User: The target is mycothiol acetyltransferase from Ferrimicrobium: MPVRHANPGDALGIGTVHVVSWQAAYRGVLAQDYLDSLDPAQRGANWRRYLNGPLPHDESVFVAEVKPNNVLGFASVGQSRDANGVGELRCLYVTPEHWGEGIGRDLMSSSVDALVACGFREATLWVLDSNNRARKFYETSGWAVDQGAKQETIGGITVCEVRYRRTLA

The starting design is a 63-residue minibinder: MIERINPDMTLEKKGDVDYVRVKARALSYVYDFMSDYFGNLDLYDIKQEPRGNNYIVLVKRKQ

Co-folded model of the target and the binder:
């Protein structure tokens, strides 16, 4: 799957993948009316605002695309919000209809390479403790759960996130 | 005049312009927060500017 740096023209595709992936992954976990309220166009507009500005030097967004204007997945990386000098995989999502096709692995590879190129020696990510599909994917991708945990309120529901960590080259 | 929203973001209201100061590490999330706080962002003129190790996002309602 070709993976490339995102540009602002990808924003609607990114927003769409983001919303549909959340709706699929968190059915039965988050409130249904909250999931139904997620708007791909609004999410895309927010991604466009972010992508239009100068990005921090250690941040990158990648898209996986089979054909022009057909974004099937995306990933976002940067510095950890929790620790100085540590990288973070902030987002990695693939449209549900294309799960199991290796797209997530290709996005992960580009994400790790970008973090290494920025000089990070390790990276973290946060994932809902109940998202077993994502946790299994990260574990098979060389990440291991550490002792980090936090609670967040999403759509009126309190959820627990757990942290994974990976050594980078 | 200045309100801390979370550890990474503060909001300062000055006349008809709001200033959201955000740590660079949280920039990718600021627009989701702003959508929750301001509502429909299409009703606003928004400008993102780097400022040292932070960003400033200026928000002014259109009209």
């Amino acid at each position: 799957m070709p993976v490339r740096h995102a540009n602002p023209g990808d924003a609607l595709g990114i927003g769409t993948v983001h919303v549909v992936s959340w709706q699929a992954a968190y059915r039965g976990v988050l409130a249904q009316d909250y999931l139904d309220s997620l708007d791909p166009a609004q999410r895309g507009a927010n991604w466009r605002r972010y992508l239009n500005g100068p990005l921090p030097h250690d941040e990158s967004v990648f898209v996986a695309e089979v054909k022009p204007n057909n974004v099937l997945g995306f990933a976002s990386v940067g510095q950890s919000r929790d620790a100085n000098g540590v990288g973070e995989l902030r987002c990695l999502y693939v449209t549900p209809e294309h799960w199991g096709e290796g797209i997530g692995r290709d996005l992960m590879s580009s994400s790790v390479d970008a973090l290494v190129a920025c000089g990070f020696r390790e990276a973290t990510l946060w994932v809902l403790d109940s998202n077993n599909r994502a946790r299994k994917f990260y574990e098979t991708s060389g990440w291991a759960v550490d002792q980090g945990a936090k609670q967040e309120t999403i759509g009126g529901i309190t959820v627990c996130e757990v942290r994974y960590r990976r050594t980078l080259a | 005049m200045i309100e801390r929203i979370n550890p990474d973001m503060t909001l300062e209201k000055k006349g008809d312009v709001d200033y959201v100061r955000v740590k660079a590490r949280a920039l990718s999330y600021v627009y989701d927060f702003m959508s929750d706080y301001f509502g429909n962002l299409d009703l606003y003129d928004i400008k993102q500017e780097p400022r040292g190790n932070n960003y400033i996002v200026l928000v002014k309602r259109k009209q």

Where do they meet?

Model: The target site includes a helical stretch bearing Arg43, Asn46, Trp47, Arg49 and Tyr50, a loop from Gly53 to Pro56, and a patch around Ser76, Arg81 and Arg90. The binder covers it with its first helix, a loop, and its fourth and fifth strands. All structures and outcomes here are computed predictions rather than measurements.

User: What happens with A24Q, Y29N and Y55G together?

Model: This mutant is less likely to bind, by the model, so the starting design remains the current lead. In the lead, binder Ala24 rests on target Pro56, binder Tyr29 lies against target Arg81 and Arg90, and binder Tyr55 covers target Pro54 and Pro56 while hydrogen bonding to the Pro54 backbone. The mutant has no reliable placement. Lost aromatic surface may be responsible, but no mutation can be singled out.

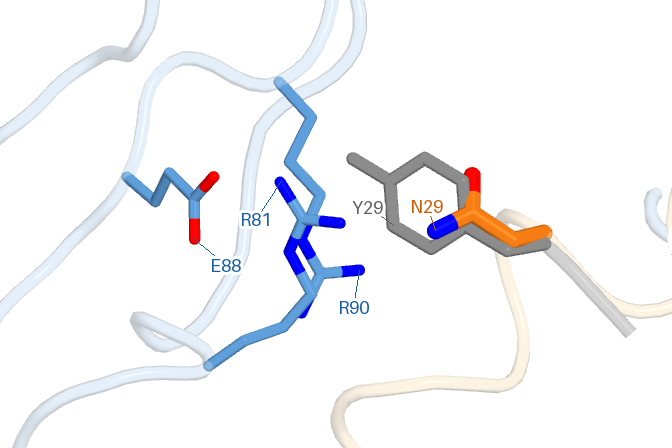
Y29N is overlaid on the earlier pose, with the old side chain gray, the new one orange, and target Arg81, Glu88 and Arg90 blue. In every panel, a dashed line is a polar contact in that particular model; a bond that most other predictions lack is treated as absent in the text.

User: What about R25S, in the first helix?

Model: R25S is predicted to be advantageous and is carried forward. Serine gives up the arginine's hydrogen bond to the backbone of target Arg81, but still touches that residue and keeps its own backbone bond to target Arg90. Elsewhere, binder Gln48 gains contact with target Gly53 and a hydrogen bond to the target's Tyr50 backbone. Removing a positive charge beside target arginines plausibly eases repulsion.

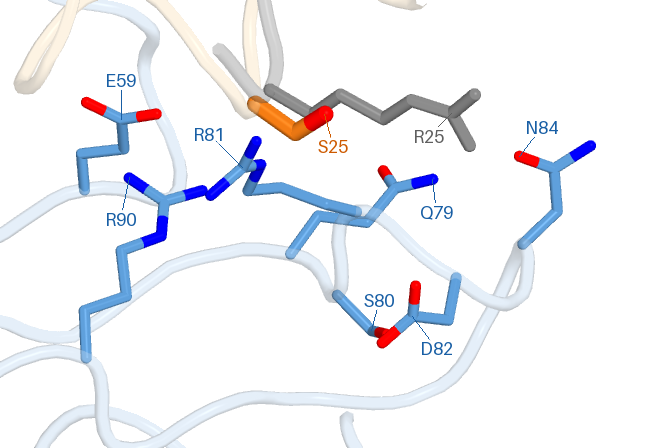
R25S is shown near target Gln79, Ser80, Arg81 and Arg90.

User: How does the combination of L27W, S35L and Q48H fare?

Model: The model makes it far less likely to bind, and it is dropped. In the current lead, binder Leu27 nestles against target Tyr50 and Pro56, binder Ser35 hydrogen bonds to target Asn46, and binder Gln48 bonds to the target backbone at Tyr50 and Pro54. Tryptophan may crowd its site, and a leucine side chain cannot hydrogen bond, but with no dependable mutant complex the cause stays open.

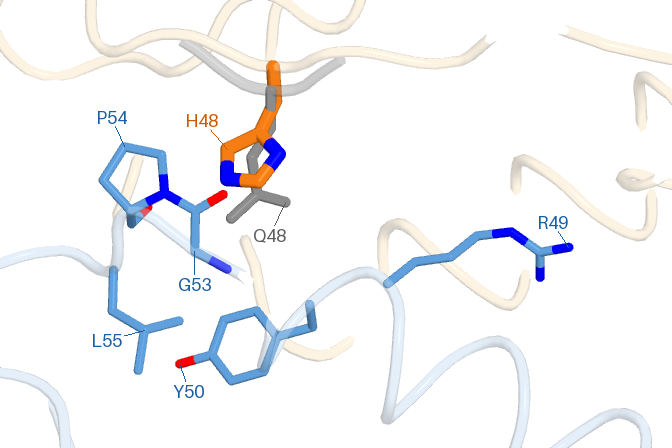
Q48H is laid onto the earlier pose beside target Tyr50, Gly53 and Pro54.

User: And Y29F with Q48H and Y55S?

Model: That set is predicted to be severely damaging, leaving the lead unchanged. Beforehand, binder Tyr29 leans on target Arg81, while binder Gln48 and Tyr55 hold the target's loop through packing and hydrogen bonds to its backbone. Afterwards, no convincing arrangement emerges. Altering both strand residues could loosen that hold, though the individual effects cannot be separated.

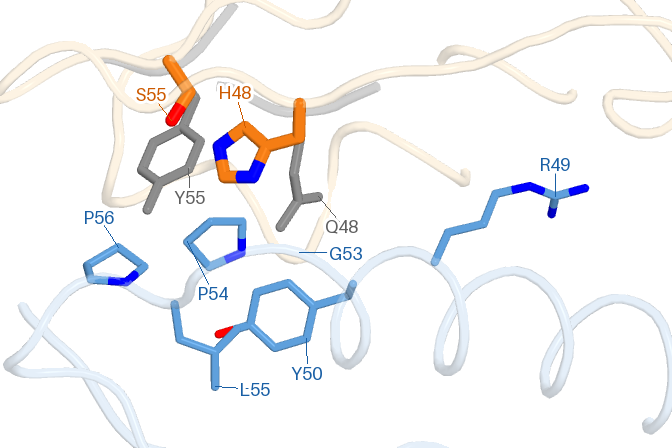
Q48H and Y55S appear with target Tyr50 and the loop from Gly53 to Pro56.

User: What does L41R do alone?

Model: It leaves the design much less likely to bind, by the model, so leucine stays. Binder Leu41 sits in a loop and lies against target Arg49, whereas the mutant cannot be placed with confidence. Leucine suits the hydrocarbon stem of an arginine, and substituting another positive charge probably brings repulsion.

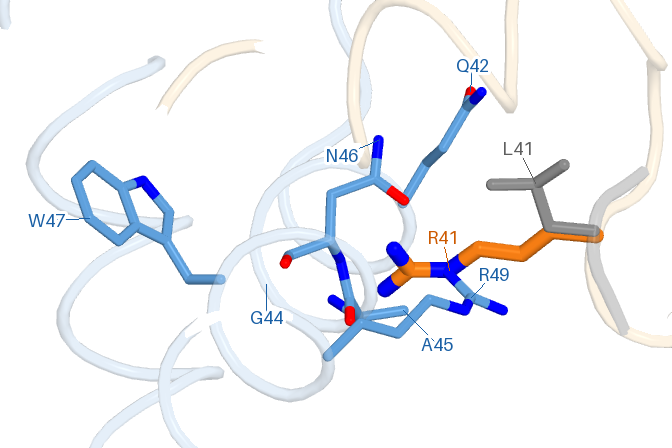
L41R is superimposed on the earlier pose near target Asn46 and Arg49.

User: What is the prediction for S28Q, in the first helix?

Model: This mutation is predicted to be advantageous, and it joins R25S in the current lead. Binder Ser28 meets only target Tyr50. Glutamine keeps that contact, reaches target Trp47 and hydrogen bonds to target Ser76. The longer side chain seems to fill space that serine leaves empty.

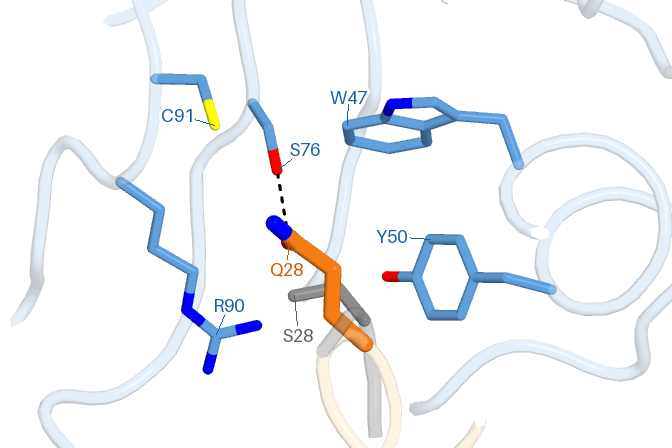
S28Q is shown among target Trp47, Tyr50, Ser76 and Arg90.

User: And Q28E at the same position?

Model: By the model, this mutant is less likely to bind, and glutamine is retained. Glutamate preserves the contacts with target Trp47, Tyr50 and Ser76 and adds packing and a salt bridge with target Arg90, so the contacts do not explain the result. One possibility is that burying a charge beside aromatic rings costs more than the bridge repays.

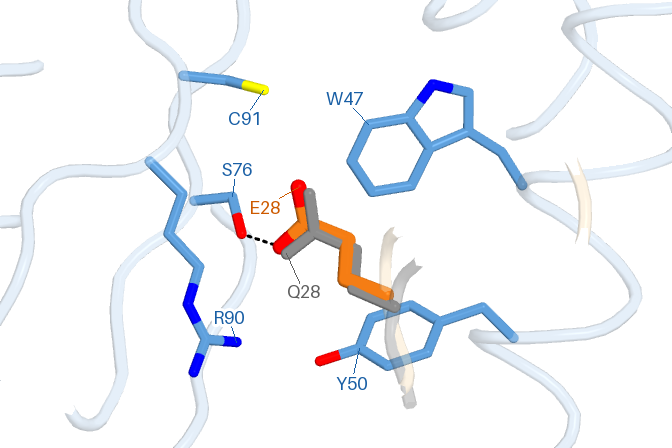
Q28E is drawn with target Trp47, Tyr50, Ser76 and Arg90.

User: How about D42A, in the binder's loop?

Model: D42A is predicted to be highly damaging and is not kept. Binder Asp42 forms a salt bridge with target Arg49, which alanine cannot do, and the mutant finds no trustworthy position on the target. Together with L41R, this suggests that the loop needs to complement the charge of target Arg49.

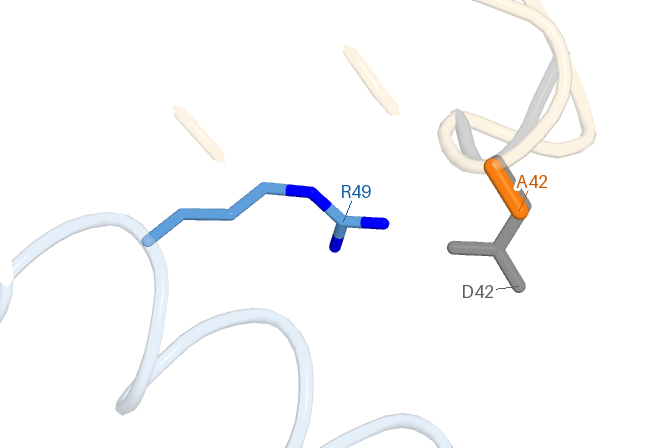
D42A is overlaid on the earlier pose next to target Arg49.

User: What follows from L27N?

Model: The design becomes far less likely to bind, by the model, so the lead keeps Leu27. That helix residue fits against target Tyr50 and Pro56, while the asparagine mutant's placement is uncertain. Although similar in size to leucine, a polar amide is presumably a poor partner for those rings.

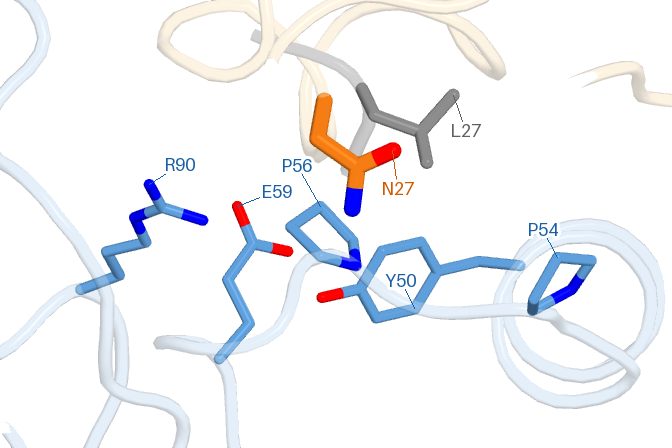
L27N is set on the earlier pose near target Tyr50, Pro54 and Pro56.

User: What if S25T, A26S and P50R are combined?

Model: Together they are predicted to be strongly damaging, and none is carried forward. In the helix, binder Thr25 adds hydrogen bonds to target Arg90 and the target's Gln79 backbone, and binder Ser26 meets Arg90, where alanine only grazes target Arg81. On the fourth strand, binder Pro50 sits against target Pro54, but its arginine replacement merely brushes target Pro56.

The whole binder shifts. Its Asp32 and Ser35 gain packing on target Arg43 and Gln42, respectively, but its Leu27 leaves target Pro56, its Gln28 loses the bond to target Ser76, and its Gln48 loses the bond to the target's Tyr50 backbone. The new contacts apparently fail to make up for those displaced.

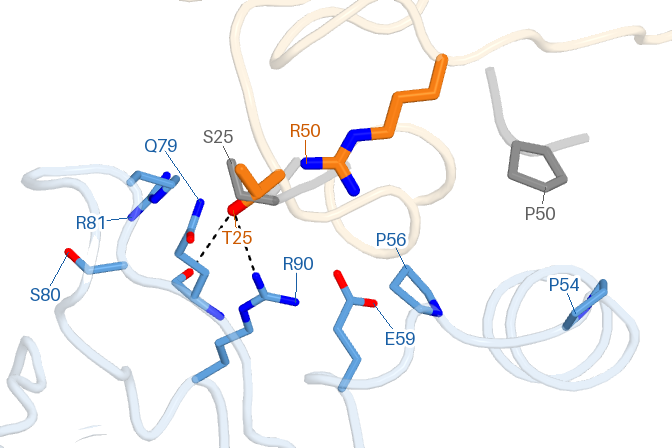
S25T and P50R are shown with target Pro54, Pro56, Gln79, Arg81 and Arg90.

User: How does Y31S compare with the current lead?

Model: It is much less likely to bind, by the model, and is set aside. Binder Tyr31 spreads from the first helix across target Asn46, Arg49 and Tyr50. Serine yields no credible complex, probably because it is too small to cover that surface.

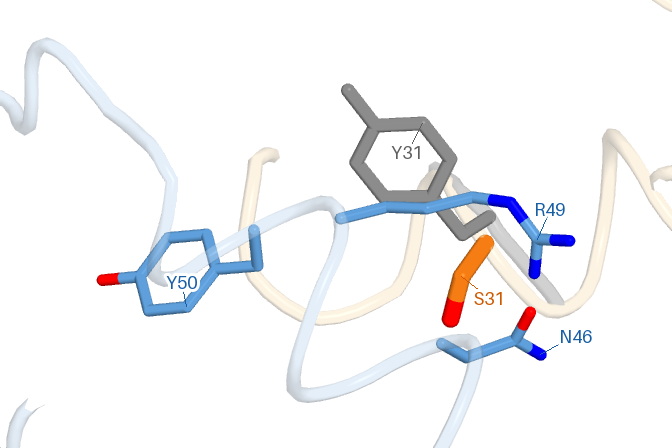
Y31S is laid onto the earlier pose beside target Asn46, Arg49 and Tyr50.

User: And Y31V?

Model: Valine is also predicted to be very damaging, so tyrosine remains. Again, no well-defined arrangement replaces the ring's packing on target Asn46, Arg49 and Tyr50. Since both a polar and a hydrophobic substitute fare badly, the position appears to need tyrosine's reach or flat shape.

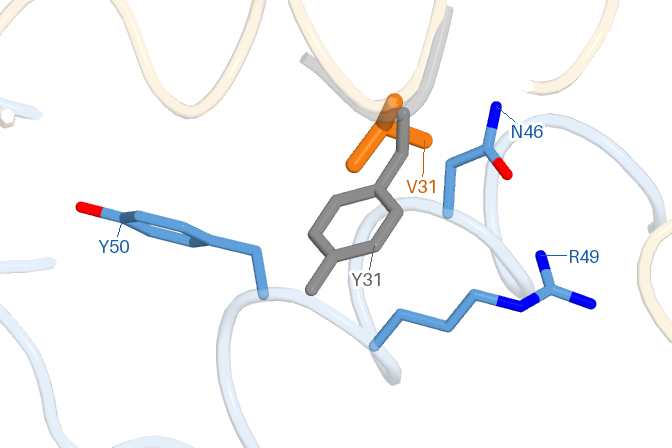
Y31V is superimposed on the earlier pose with target Asn46, Arg49 and Tyr50.

User: What about D8Q, in a loop near the binder's N-terminus?

Model: D8Q is predicted to be tolerated, with essentially no change, and the lead stays as it is. Binder Asp8 makes a salt bridge with target Arg81, which glutamine hardly reaches. This bridge seems dispensable, perhaps because water competes for it.

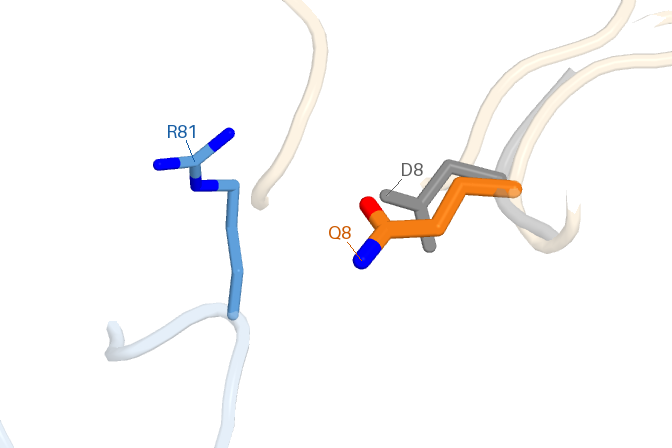
D8Q is shown beside target Arg81.

User: What does Q28M do?

Model: This mutant is more likely to bind, by the model, and becomes the current lead. Methionine loses the hydrogen bond to target Ser76, keeps the packing on target Trp47 and Tyr50, and also lies against target Arg90. Comparison with serine, glutamine and glutamate suggests that a long, uncharged side chain matters more here than that hydrogen bond.

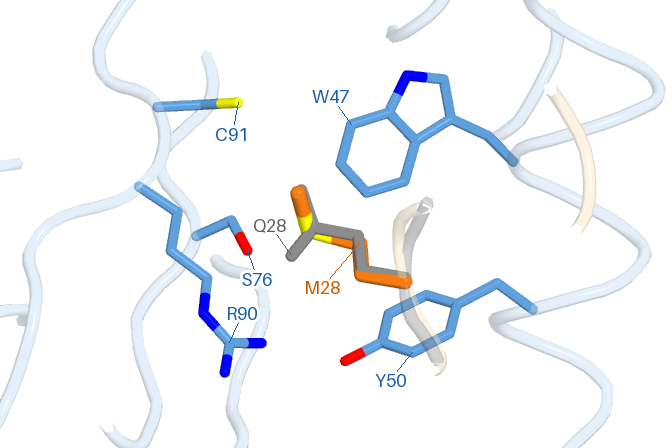
Q28M appears among target Trp47, Tyr50, Ser76 and Arg90.

User: And P7K, M28Q and Q48H together?

Model: The combination is predicted to be advantageous, and all three mutations enter the lead. Binder Pro7, in a loop, has no consistent target contact, and lysine only skims target Arg81. The restored Gln28 trades methionine's packing on target Arg90 for hydrogen bonds to target Ser76 and Arg90, still resting on the aromatic rings. Binder His48 loses glutamine's bond to the target's Tyr50 backbone but keeps the one to the Pro54 backbone, and packs against target Pro54 as well as Tyr50 and Gly53. Elsewhere, binder Ser25 gains packing on target Arg81, and binder Tyr55 loses its bond to target Pro54.

No single mutation can take the credit. Q48H also occurs in two strongly disfavored mutants, which suggests that its companions or the surrounding sequence account for those outcomes.

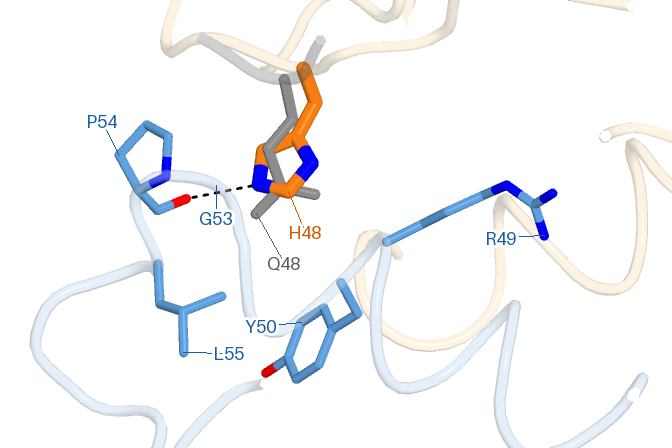
Q48H is drawn with target Tyr50, Gly53 and Pro54.

User: How does Y55M, on the fifth strand, fare?

Model: The model rates it far less likely to bind, so tyrosine is kept. Methionine still touches target Pro56 but lacks the tyrosine's hydrogen bond to the backbone of target Leu55. Binder Tyr31 and Ser35 also lose their hydrogen bonds to target Asn46, so binder Tyr55 may help seat the wider interface.

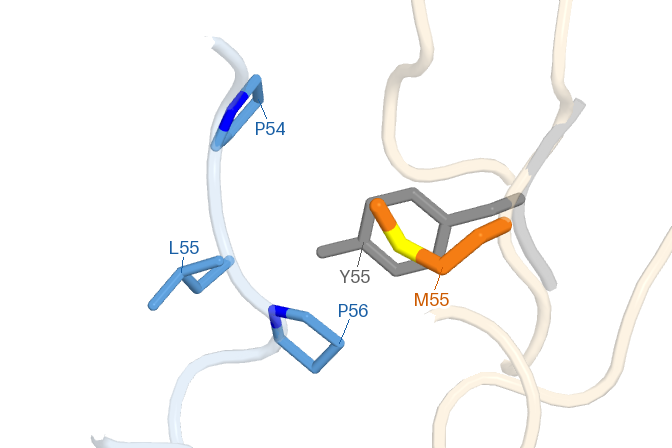
Y55M is shown against target Pro54, Leu55 and Pro56.

User: Which design ranks best overall?

Model: It is the one carrying P7K, R25S, S28Q and Q48H relative to the start: MIERINKDMTLEKKGDVDYVRVKASALQYVYDFMSDYFGNLDLYDIKHEPRGNNYIVLVKRKQ

By the model, it is far more likely to bind than the starting design, and its interface is predicted with confidence.

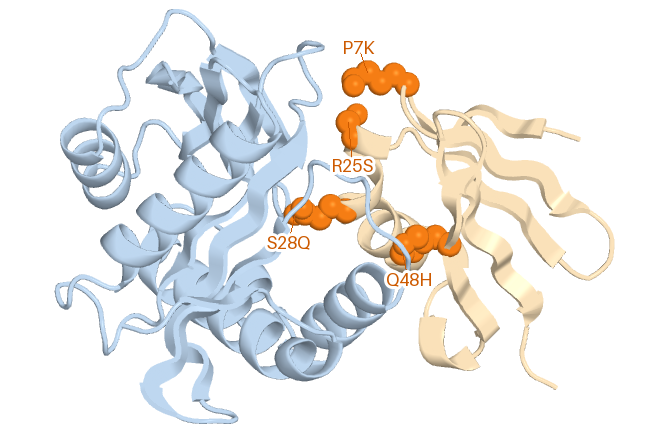
The whole final complex is shown with the target pale blue, the binder pale orange, and side chains that differ from the start as orange spheres.

User: What does this target want from a binder?

Model: In the binder's helix, the predictions favor hydrophobic Leu27 against target Tyr50 and Pro56, and aromatic Tyr31 across target Asn46, Arg49 and Tyr50. They prefer a long, neutral glutamine or methionine at binder position 28, reaching target Trp47, and serine over arginine at binder position 25, beside target Arg81 and Arg90. In the binder's loop, they favor nonpolar Leu41 and acidic Asp42 around target Arg49. Against the target's Gly53 to Pro56 loop, they favor binder Tyr55, with binder His48 and Pro50 supported only by combined mutations.

They argue against positive charge at binder positions 25 and 41, negative charge at 28, a polar residue at 27, small side chains at 31, and removing the acid at 42 or the tyrosine at 55. An extra salt bridge or hydrogen bond does not by itself make predicted binding more likely.